# Substitutions in a minibinder against a winged helix-turn-helix regulator

A phenylalanine on one helix of the target, a winged helix-turn-helix transcriptional regulator from Bacillales, lay against a cluster of aromatic side chains from the starting minibinder. All structures and outcomes here came from computation rather than measurement, and real binding may differ.

Target sequence: MEKTQIVHTREQLKAISDPLRVQLLVLLIEKEYTGQQLSEILEIPRSKVHYHLKALEKVNFIQLIREEVKGGTVQKFYRAVALSFLPGIELFPYADEISQANRMALIKTIDRVKERVFNAPSKAFFEDDKFGTSMIQAEVNLTKDQFEKITNKINELFDEIILMEKENKSNLNTRMYYLGSFGFEITNAFFRE

Starting binder: MKELIKELERLAKILVNGKDLTALQNHETITEYAKLYQKIFRKYYGNEDAQINPGGFRTIVSD

Predicted structure:
Amino acid sequence: MEKTQIVHTREQLKAISDPLRVQLLVLLIEKEYTGQQLSEILEIPRSKVHYHLKALEKVNFIQLIREEVKGGTVQKFYRAVALSFLPGIELFPYADEISQANRMALIKTIDRVKERVFNAPSKAFFEDDKFGTSMIQAEVNLTKDQFEKITNKINELFDEIILMEKENKSNLNTRMYYLGSFGFEITNAFFRE
Amino acid sequence: MKELIKELERLAKILVNGKDLTALQNHETITEYAKLYQKIFRKYYGNEDAQINPGGFRTIVSD
């Protein structure tokens, strides 16, 4: 699996304009799945999953990883071709379509965060104060330059987190944490009068 | 403009051929790509207030 792929064509962009295909791609970034497994997770017919998997495969966003014989049938396992997808300059004329794809990707990623919380071990929420969860949100008025500055600081924080994990490769006293970040412009405050 | 596009293409090659990149190298290069992509986009439309979010799917996984 590659770390990053560049999206060059409008056809590729159109493939991730469909909410279900974005949902499939988000799942396939996490791990390999069969069409049957995806059908069960999403509670949709296998034929519908197969149709959309073919569309993603056609534009090279997913790939067949392996096959397995189970109960006399061949199960095809797919995985995303990369962990990250970035637009190329060829897509500048389709900026609205990029924006729509990004919105849908965030929506489906947030859905995965909900699933992570639901399946988190009980100790993540009830351990004696030493390892509590972190939940921070804010509605703030910032200039465009201030927001870009904050985004850069968040990127730097993730640099530090990656370095910390690298230092722990021989450390057996670690725990696995999920950490995420998102921020976006809003028009209507929920927390303000 | 030509120099900025040439630099973006250099970053794109690093990312696409990045089988041997560490997670940190990949994350830093995506950040640089995203900043440059936005800068070129603003020049393309002649509008310093134009915005495009270039990173729809950024996932960091350990090496």

That phenylalanine, Phe92, met the binder's second helix, which also reached target Asp159 and Ile162. The binder's first helix lay against target Thr4, Ile6 and Ile89, and its C-terminal loop ran past target Pro87 and Asn102. Each trial made substitutions in the binder and was compared with the best design so far, the parent sequence.

## Trial 1: Gly56Phe

Gly56, in the binder's C-terminal loop, only grazed target Asn102. Replacing it with phenylalanine was predicted to boost binding, and the variant became the parent sequence.

The ring settled among target residues including Val7, Leu13, Ile16, Phe85, Pro87, Ile98 and Ala101, while its backbone hydrogen-bonded to that of Phe85. Filling this largely hydrophobic pocket probably outweighed a few contacts lost elsewhere.

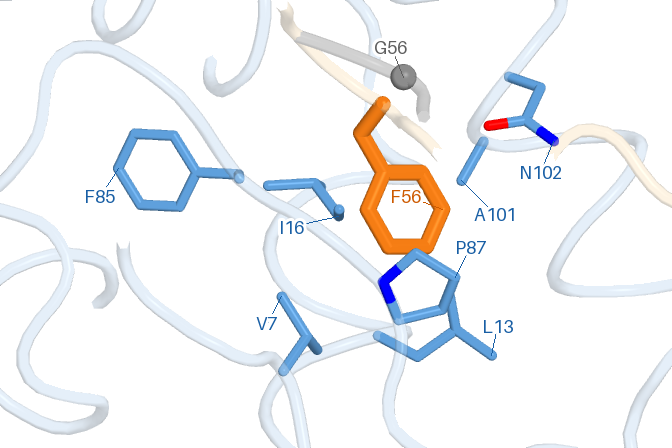
Gly56Phe among target Val7, Leu13, Ile16, Phe85, Pro87, Ala101 and Asn102, with the old residue gray, the new one orange and the target blue. The close-ups each come from a single predicted structure, whose polar contacts are dashed; the text follows the consensus of the predictions, so the two can differ.

## Trial 2: Leu15Asn/Asp49Asn

Leu15, in the first helix, rested on target Thr4, and loop residue Asp49 made a backbone hydrogen bond to target Lys144. Turning both into asparagine was expected to hurt greatly.

No reliable bound arrangement emerged. Losing a helix-favoring hydrophobic residue or a negative charge near the lysine could have mattered, but neither was tested alone.

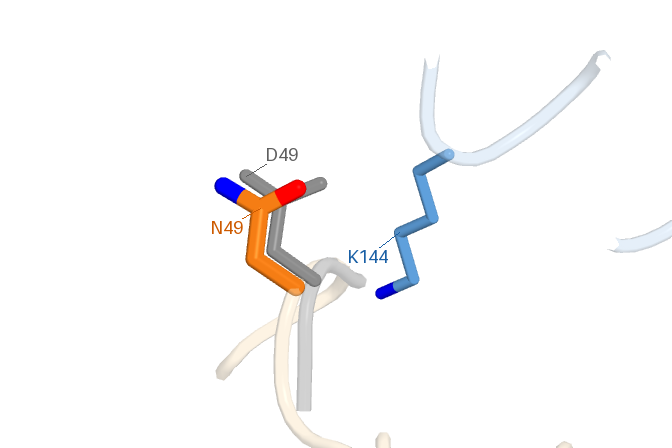
Asp49Asn beside target Lys144.

## Trial 3: Pro54Phe

Pro54, in the C-terminal loop, lightly brushed target Leu86 and Pro87. With phenylalanine there, the predicted effect was negative.

The ring did pack against both residues, so added contact was not enough. Proline restricts the backbone and may have helped shape the loop.

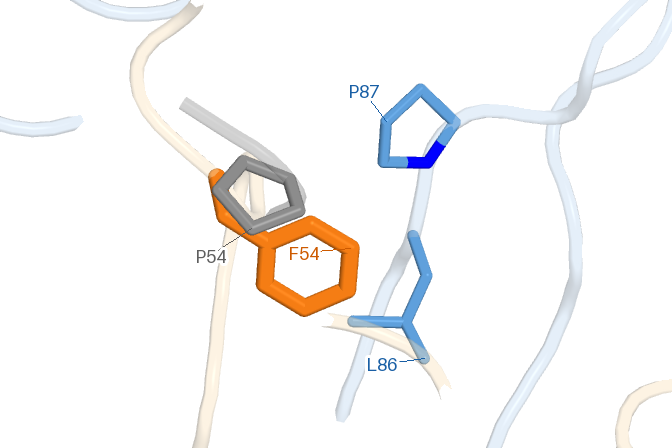
Pro54Phe with target Leu86 and Pro87.

## Trial 4: Leu8Phe

Leu8, in the first helix, had only marginal contact with target Ile89. The phenylalanine variant was about level by the score and was not kept.

Phe8 leaned on Ile89, but binder Ile5 lost that same partner and Ala12 left target Ile6. The larger side chain apparently traded one contact for others.

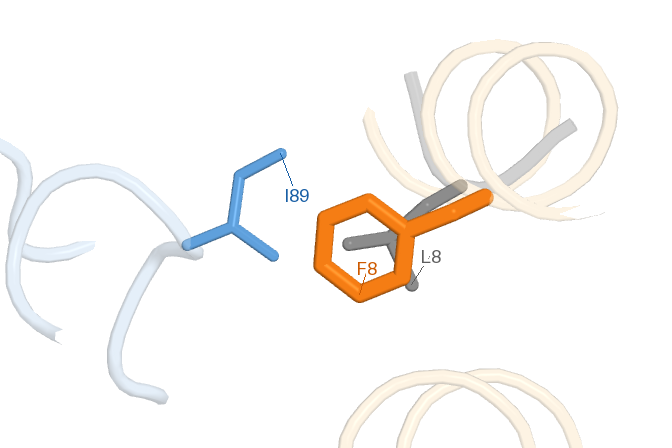
Leu8Phe next to target Ile89.

## Trial 5: Leu15His/Asn53Lys/Phe56Tyr

Binder Leu15 touched target Thr4, Asn53 made a backbone hydrogen bond to target Asn102, and Phe56 filled the pocket. Substituting histidine, lysine and tyrosine, respectively, was predicted to diminish binding sharply.

The complex could not be modelled with confidence. Burying a tyrosine hydroxyl in a nonpolar pocket may be costly, but this was also another failure involving Leu15, and the cause remained open.

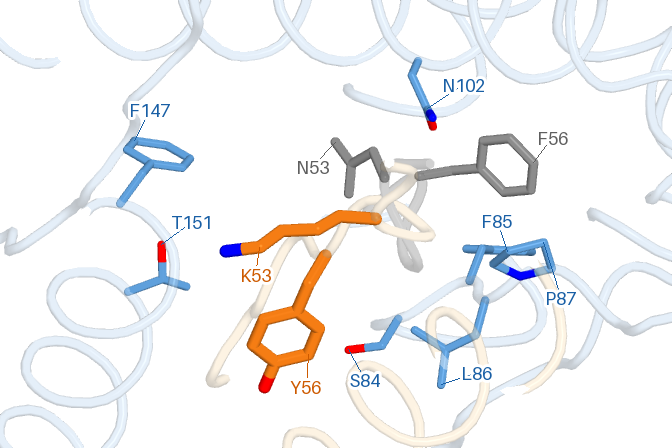
Phe56Tyr and Asn53Lys laid onto the parent's pose, with target residues including Phe85, Leu86, Pro87 and Asn102.

## Trial 6: Glu28Arg/Ile52Val/Asn53Ala

Glu28, in the second helix, sat near the like charge of target Asp159. In the loop, Ile52 contacted target Ile98, and Asn53 hydrogen-bonded through its backbone to target Asn102. The combination of arginine, valine and alanine was expected to help, and all three were carried forward.

Arg28 formed a salt bridge with Asp159, while Val52 and Ala53 still rested on Ile98 and Asn102. Turning repulsion into attraction is a plausible explanation, although no substitution was isolated.

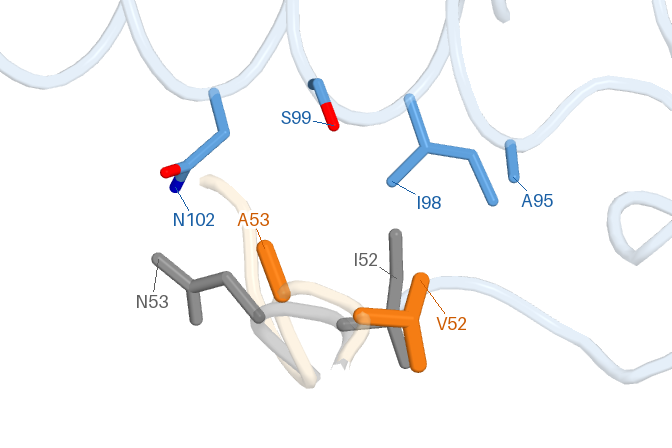
Asn53Ala and Ile52Val near target Ala95, Ile98, Ser99 and Asn102.

## Trial 7: Phe56Gly

Binder Phe56 occupied the pocket and paired its backbone with target Phe85. The return to glycine was far inferior by the score.

Gly56 merely skimmed Phe85 and Asn102, and the backbone bond was gone. This reversal supported the idea that the ring anchored the loop.

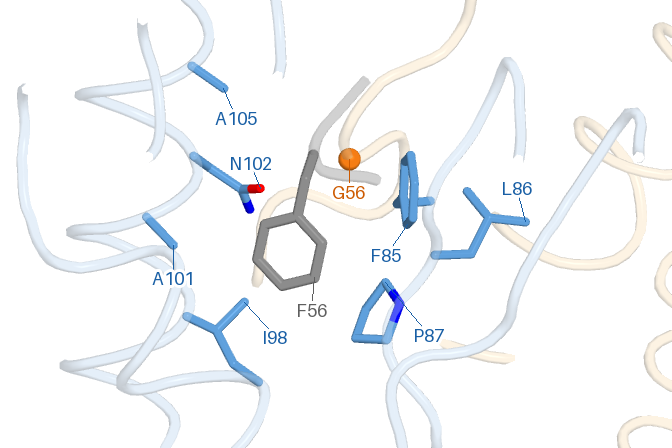
Phe56Gly with target residues including Phe85, Pro87, Ile98 and Ala101.

## Trial 8: Gly55Gln/Phe56Gly

Binder Gly55 lay loosely against target Phe85, Leu86, Pro87 and Asn102, next to the buried Phe56. Glutamine at 55 with glycine at 56 had a strongly negative predicted effect.

Gln55 made only faint contacts, and the pocket was vacated. Phe56Gly alone had done similar damage, so little could be learned about the glutamine.

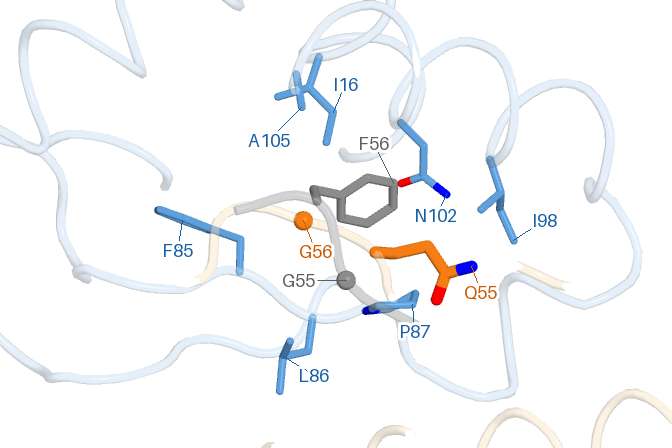
Phe56Gly and Gly55Gln near target Ile16, Phe85, Leu86, Pro87 and Asn102.

## Trial 9: Tyr44Trp

Tyr44, in the second helix, belonged to the cluster around target Phe92. Tryptophan left predicted binding essentially unchanged, and the parent sequence stayed.

The larger ring reached target Pro93 as well, but binder Tyr45 lost its hydrogen bond to the Phe92 backbone. Gains and losses may have cancelled.

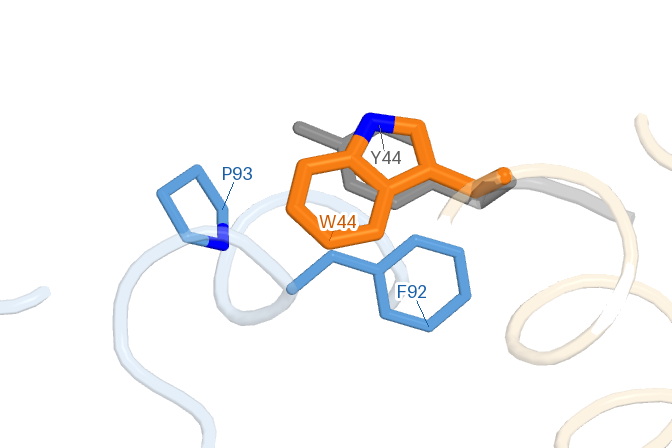
Tyr44Trp against target Phe92 and Pro93.

## Trial 10: Leu21Val/Phe57Val/Arg58Val

Among the binder's loop residues, Leu21 made a backbone hydrogen bond to target Lys3, and Arg58 hydrogen-bonded to target Asn155. Phe57 nestled against target Leu25, Val26, Ile29, Phe85 and Ala105. Valine at all three positions was expected to hurt.

Val21 and Val57 kept their backbone bonds, but Val57 packed only against Ile29, and Val58 could not bond to Asn155. Lost hydrophobic burial, the missing polar contact or both may have been responsible.

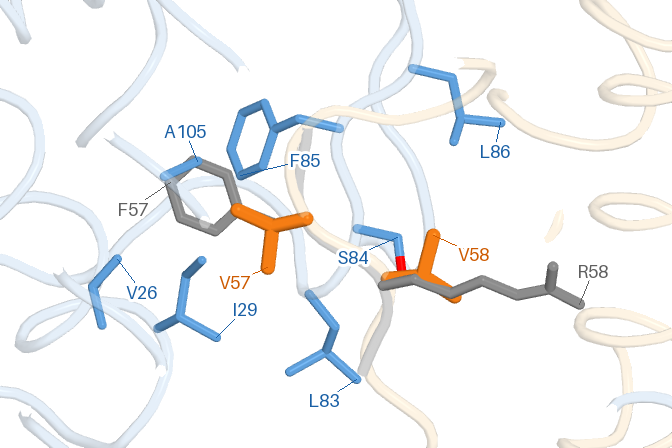
Phe57Val and Arg58Val with target residues including Val26, Ile29, Ser84, Phe85 and Ala105.

## Trial 11: Leu24Asn

Leu24, early in the second helix, lay on target Asp159, Ile162 and Leu163. Asparagine was expected neither to help nor to hurt, and was not adopted.

Asn24 hydrogen-bonded to Asp159 and still touched the other two residues, while binder His27 lost its own bond to Asp159. This mixed surface seemed to accept either a polar or a nonpolar partner.

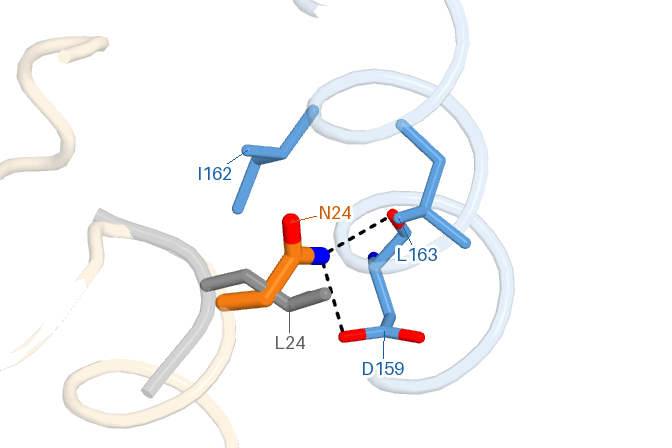
Leu24Asn beside target Asp159, Ile162 and Leu163.

## Trial 12: Gly55Gln

Binder Gly55, with its slight contacts to target Phe85, Leu86, Pro87 and Asn102, was now replaced alone. Glutamine was superior by the score and entered the parent sequence.

Gln55 made a backbone hydrogen bond to Asn102, and Phe56 regained contact with target Leu91. A less flexible residue may have seated the neighboring ring better, a benefit unavailable in trial 8, where the ring was absent.

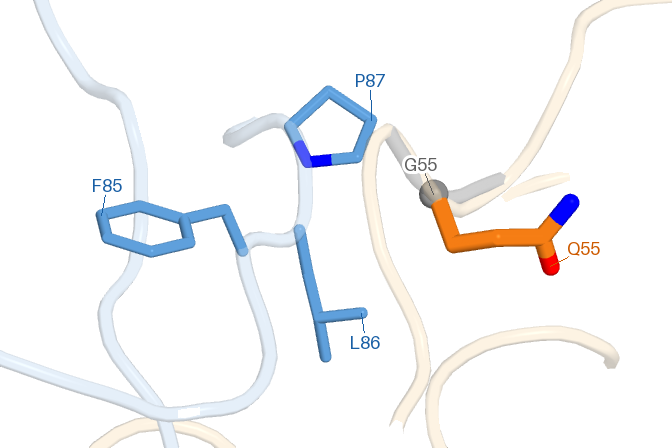
Gly55Gln near target Phe85, Leu86 and Pro87.

## Trial 13: Asn26Thr

Asn26, in the second helix, touched target Lys3 and hydrogen-bonded to target Thr4. The predicted effect of threonine was negligible, so the parent sequence was retained.

Thr26 kept the Lys3 contact without the hydrogen bond, suggesting that this bond contributed little.

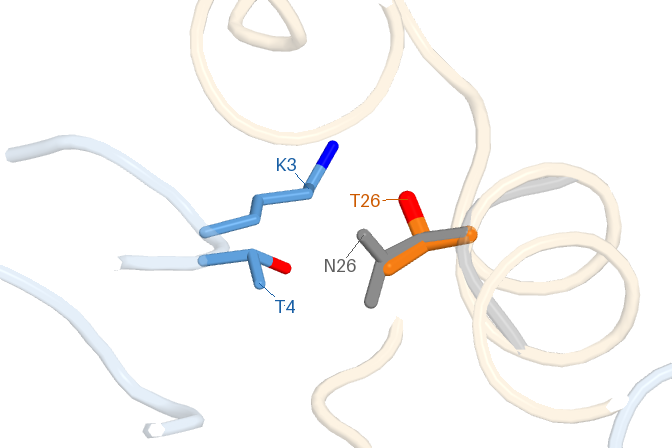
Asn26Thr with target Lys3 and Thr4.

## Trial 14: Leu24Pro/His27Val/Phe56Thr

Binder Leu24 and His27 both lay on target Asp159 and Ile162, with His27 also hydrogen-bonding to Asp159 and the Asn155 backbone. Phe56 sat in its pocket. Proline, valine and threonine, respectively, were predicted to diminish binding severely.

Pro24 held only Ile162, Val27 hardly reached Asp159, and Thr56 just brushed target Leu86. Emptying the pocket could explain much, given trial 7, though the helix substitutions may have added to the loss.

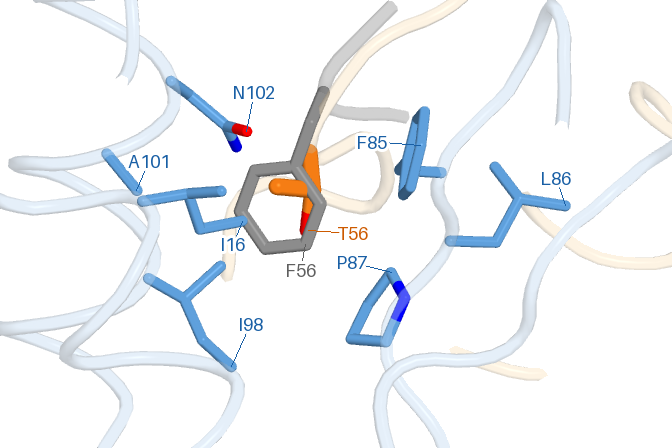
Phe56Thr with target residues including Ile16, Phe85, Leu86, Pro87 and Ile98.

## Trial 15: Gln51Thr

Gln51, in the C-terminal loop, rested against target Lys144. Threonine came out about equal by the score and was set aside.

Thr51 made the same contact, which apparently did not require a long side chain.

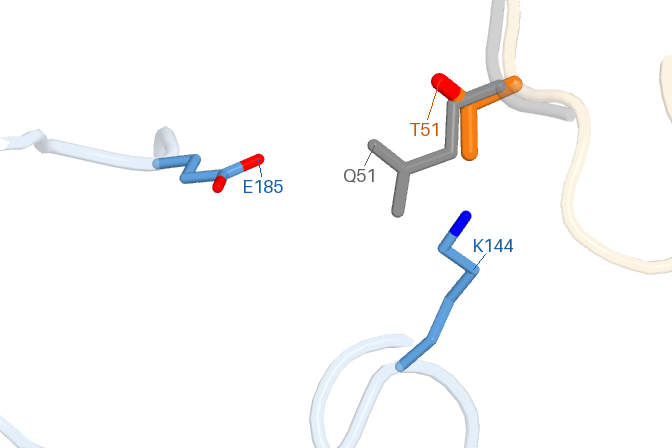
Gln51Thr near target Lys144 and Glu185.

## Trial 16: Lys35Gln/Arg42Lys/Ala50Ser

In the second helix, Lys35 grazed target Asn152, and Arg42 formed a salt bridge with target Glu148 close to the like-charged Lys144. Loop residue Ala50 had no lasting target contact. Glutamine, lysine and serine together made no clear difference to predicted binding and were not kept.

Gln35 hydrogen-bonded to Asn152, Lys42 preserved the salt bridge, and Ser50 remained free. These polar exchanges seemed tolerated as a group.

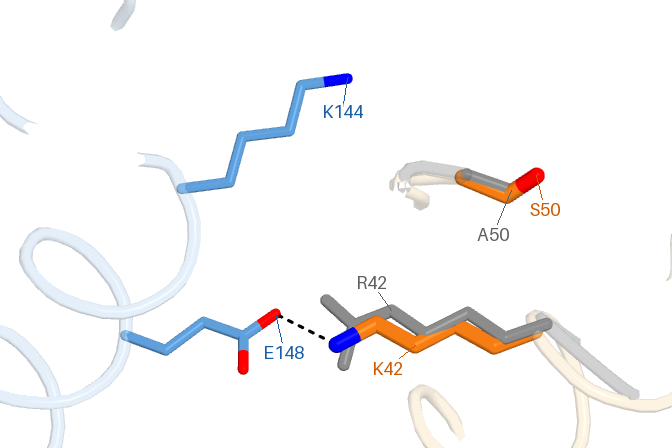
Arg42Lys and Ala50Ser, with target Lys144 and Glu148.

## Trial 17: Arg28Glu/Ala53Asn/Phe56Gly

Binder Arg28 paired with target Asp159, Ala53 touched target Asn102, and Phe56 filled the pocket. Restoring the starting residues at all three was expected to hurt badly.

Glu28 again faced a like charge and the pocket was empty, although Asn53 recovered its backbone bond. Losing Phe56 was probably enough, so the value of Arg28 remained unresolved.

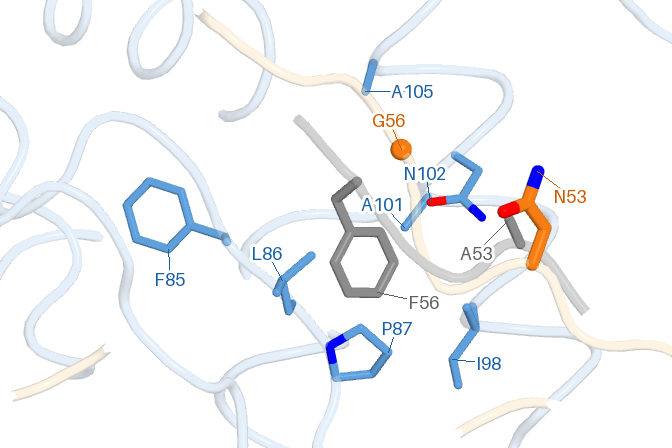
Phe56Gly and Ala53Asn near target Phe85, Pro87, Ile98, Ala101 and Asn102.

## Trial 18: Asn26Thr/Val61Pro

Binder Asn26 contacted target Lys3 and Thr4, while Val61, near the binder's C-terminus, lay on target Leu83. With threonine and proline in their places, the predicted effect was positive, and both were kept.

Thr26 and Pro61 both packed against Lys3, and binder Lys19 gained a backbone hydrogen bond to it, while Gln55 lost its bond to target Asn102. Because Asn26Thr alone had been neutral, the gain probably came from the proline or the pairing, perhaps by stiffening the tail.

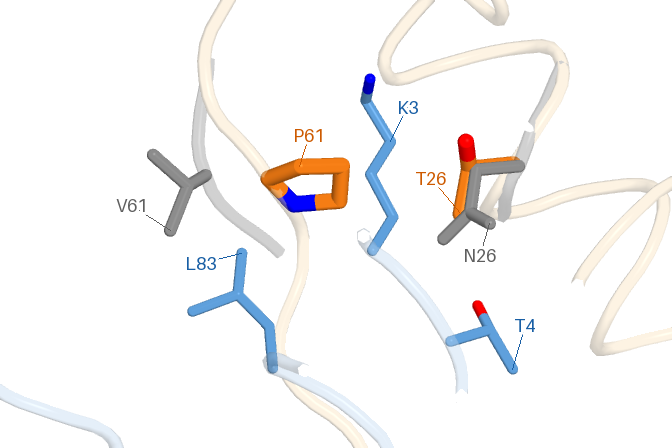
Asn26Thr and Val61Pro with target Lys3, Thr4 and Leu83.

## The final design

The best design carried Asn26Thr/Glu28Arg/Ile52Val/Asn53Ala/Gly55Gln/Gly56Phe/Val61Pro. It was far superior to the start by the score, and its interface was predicted with confidence.

Final binder: MKELIKELERLAKILVNGKDLTALQTHRTITEYAKLYQKIFRKYYGNEDAQVAPQFFRTIPSD

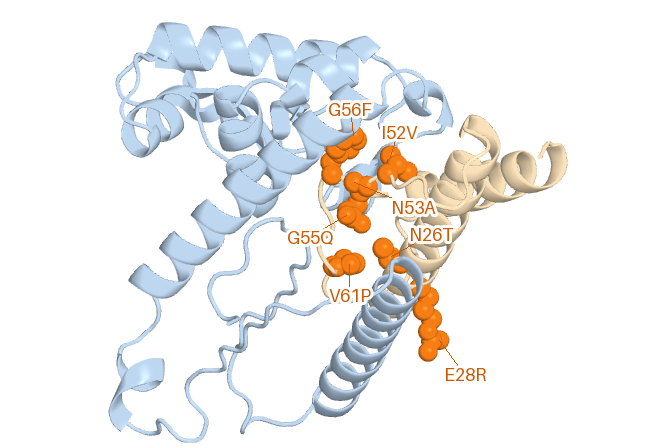
The final complex, with the target pale blue, the binder pale orange and the side chains that differ from the start as orange spheres.

## What this target wants from a binder

The predictions most clearly favored phenylalanine at binder position 56, buried among target Val7, Leu13, Ile16, Phe85 and Ile98. They also favored glutamine over glycine beside it and proline over phenylalanine at 54. With less certainty, since these changed only in combination, they favored a large hydrophobic residue at 57, a hydrogen-bond donor at 58, a positive charge at 28 facing target Asp159, and proline at 61.

Binder Tyr37, Phe41 and Tyr44 covered target Phe92, His27 bonded to the target helix bearing Asp159, and Arg42 paired with target Glu148, although none was tested by removing its chemistry alone. Positions 24, 26 and 51 tolerated the small polar residues tried.

Above all, the predictions argued against a small residue at 56. Polar replacements for Leu15 and tyrosine at 56 deserve caution, as they appeared only in variants without a reliable modelled complex. Extra bulk at 8, 44 or 54 brought no predicted gain, whereas filling a vacant hydrophobic pocket did.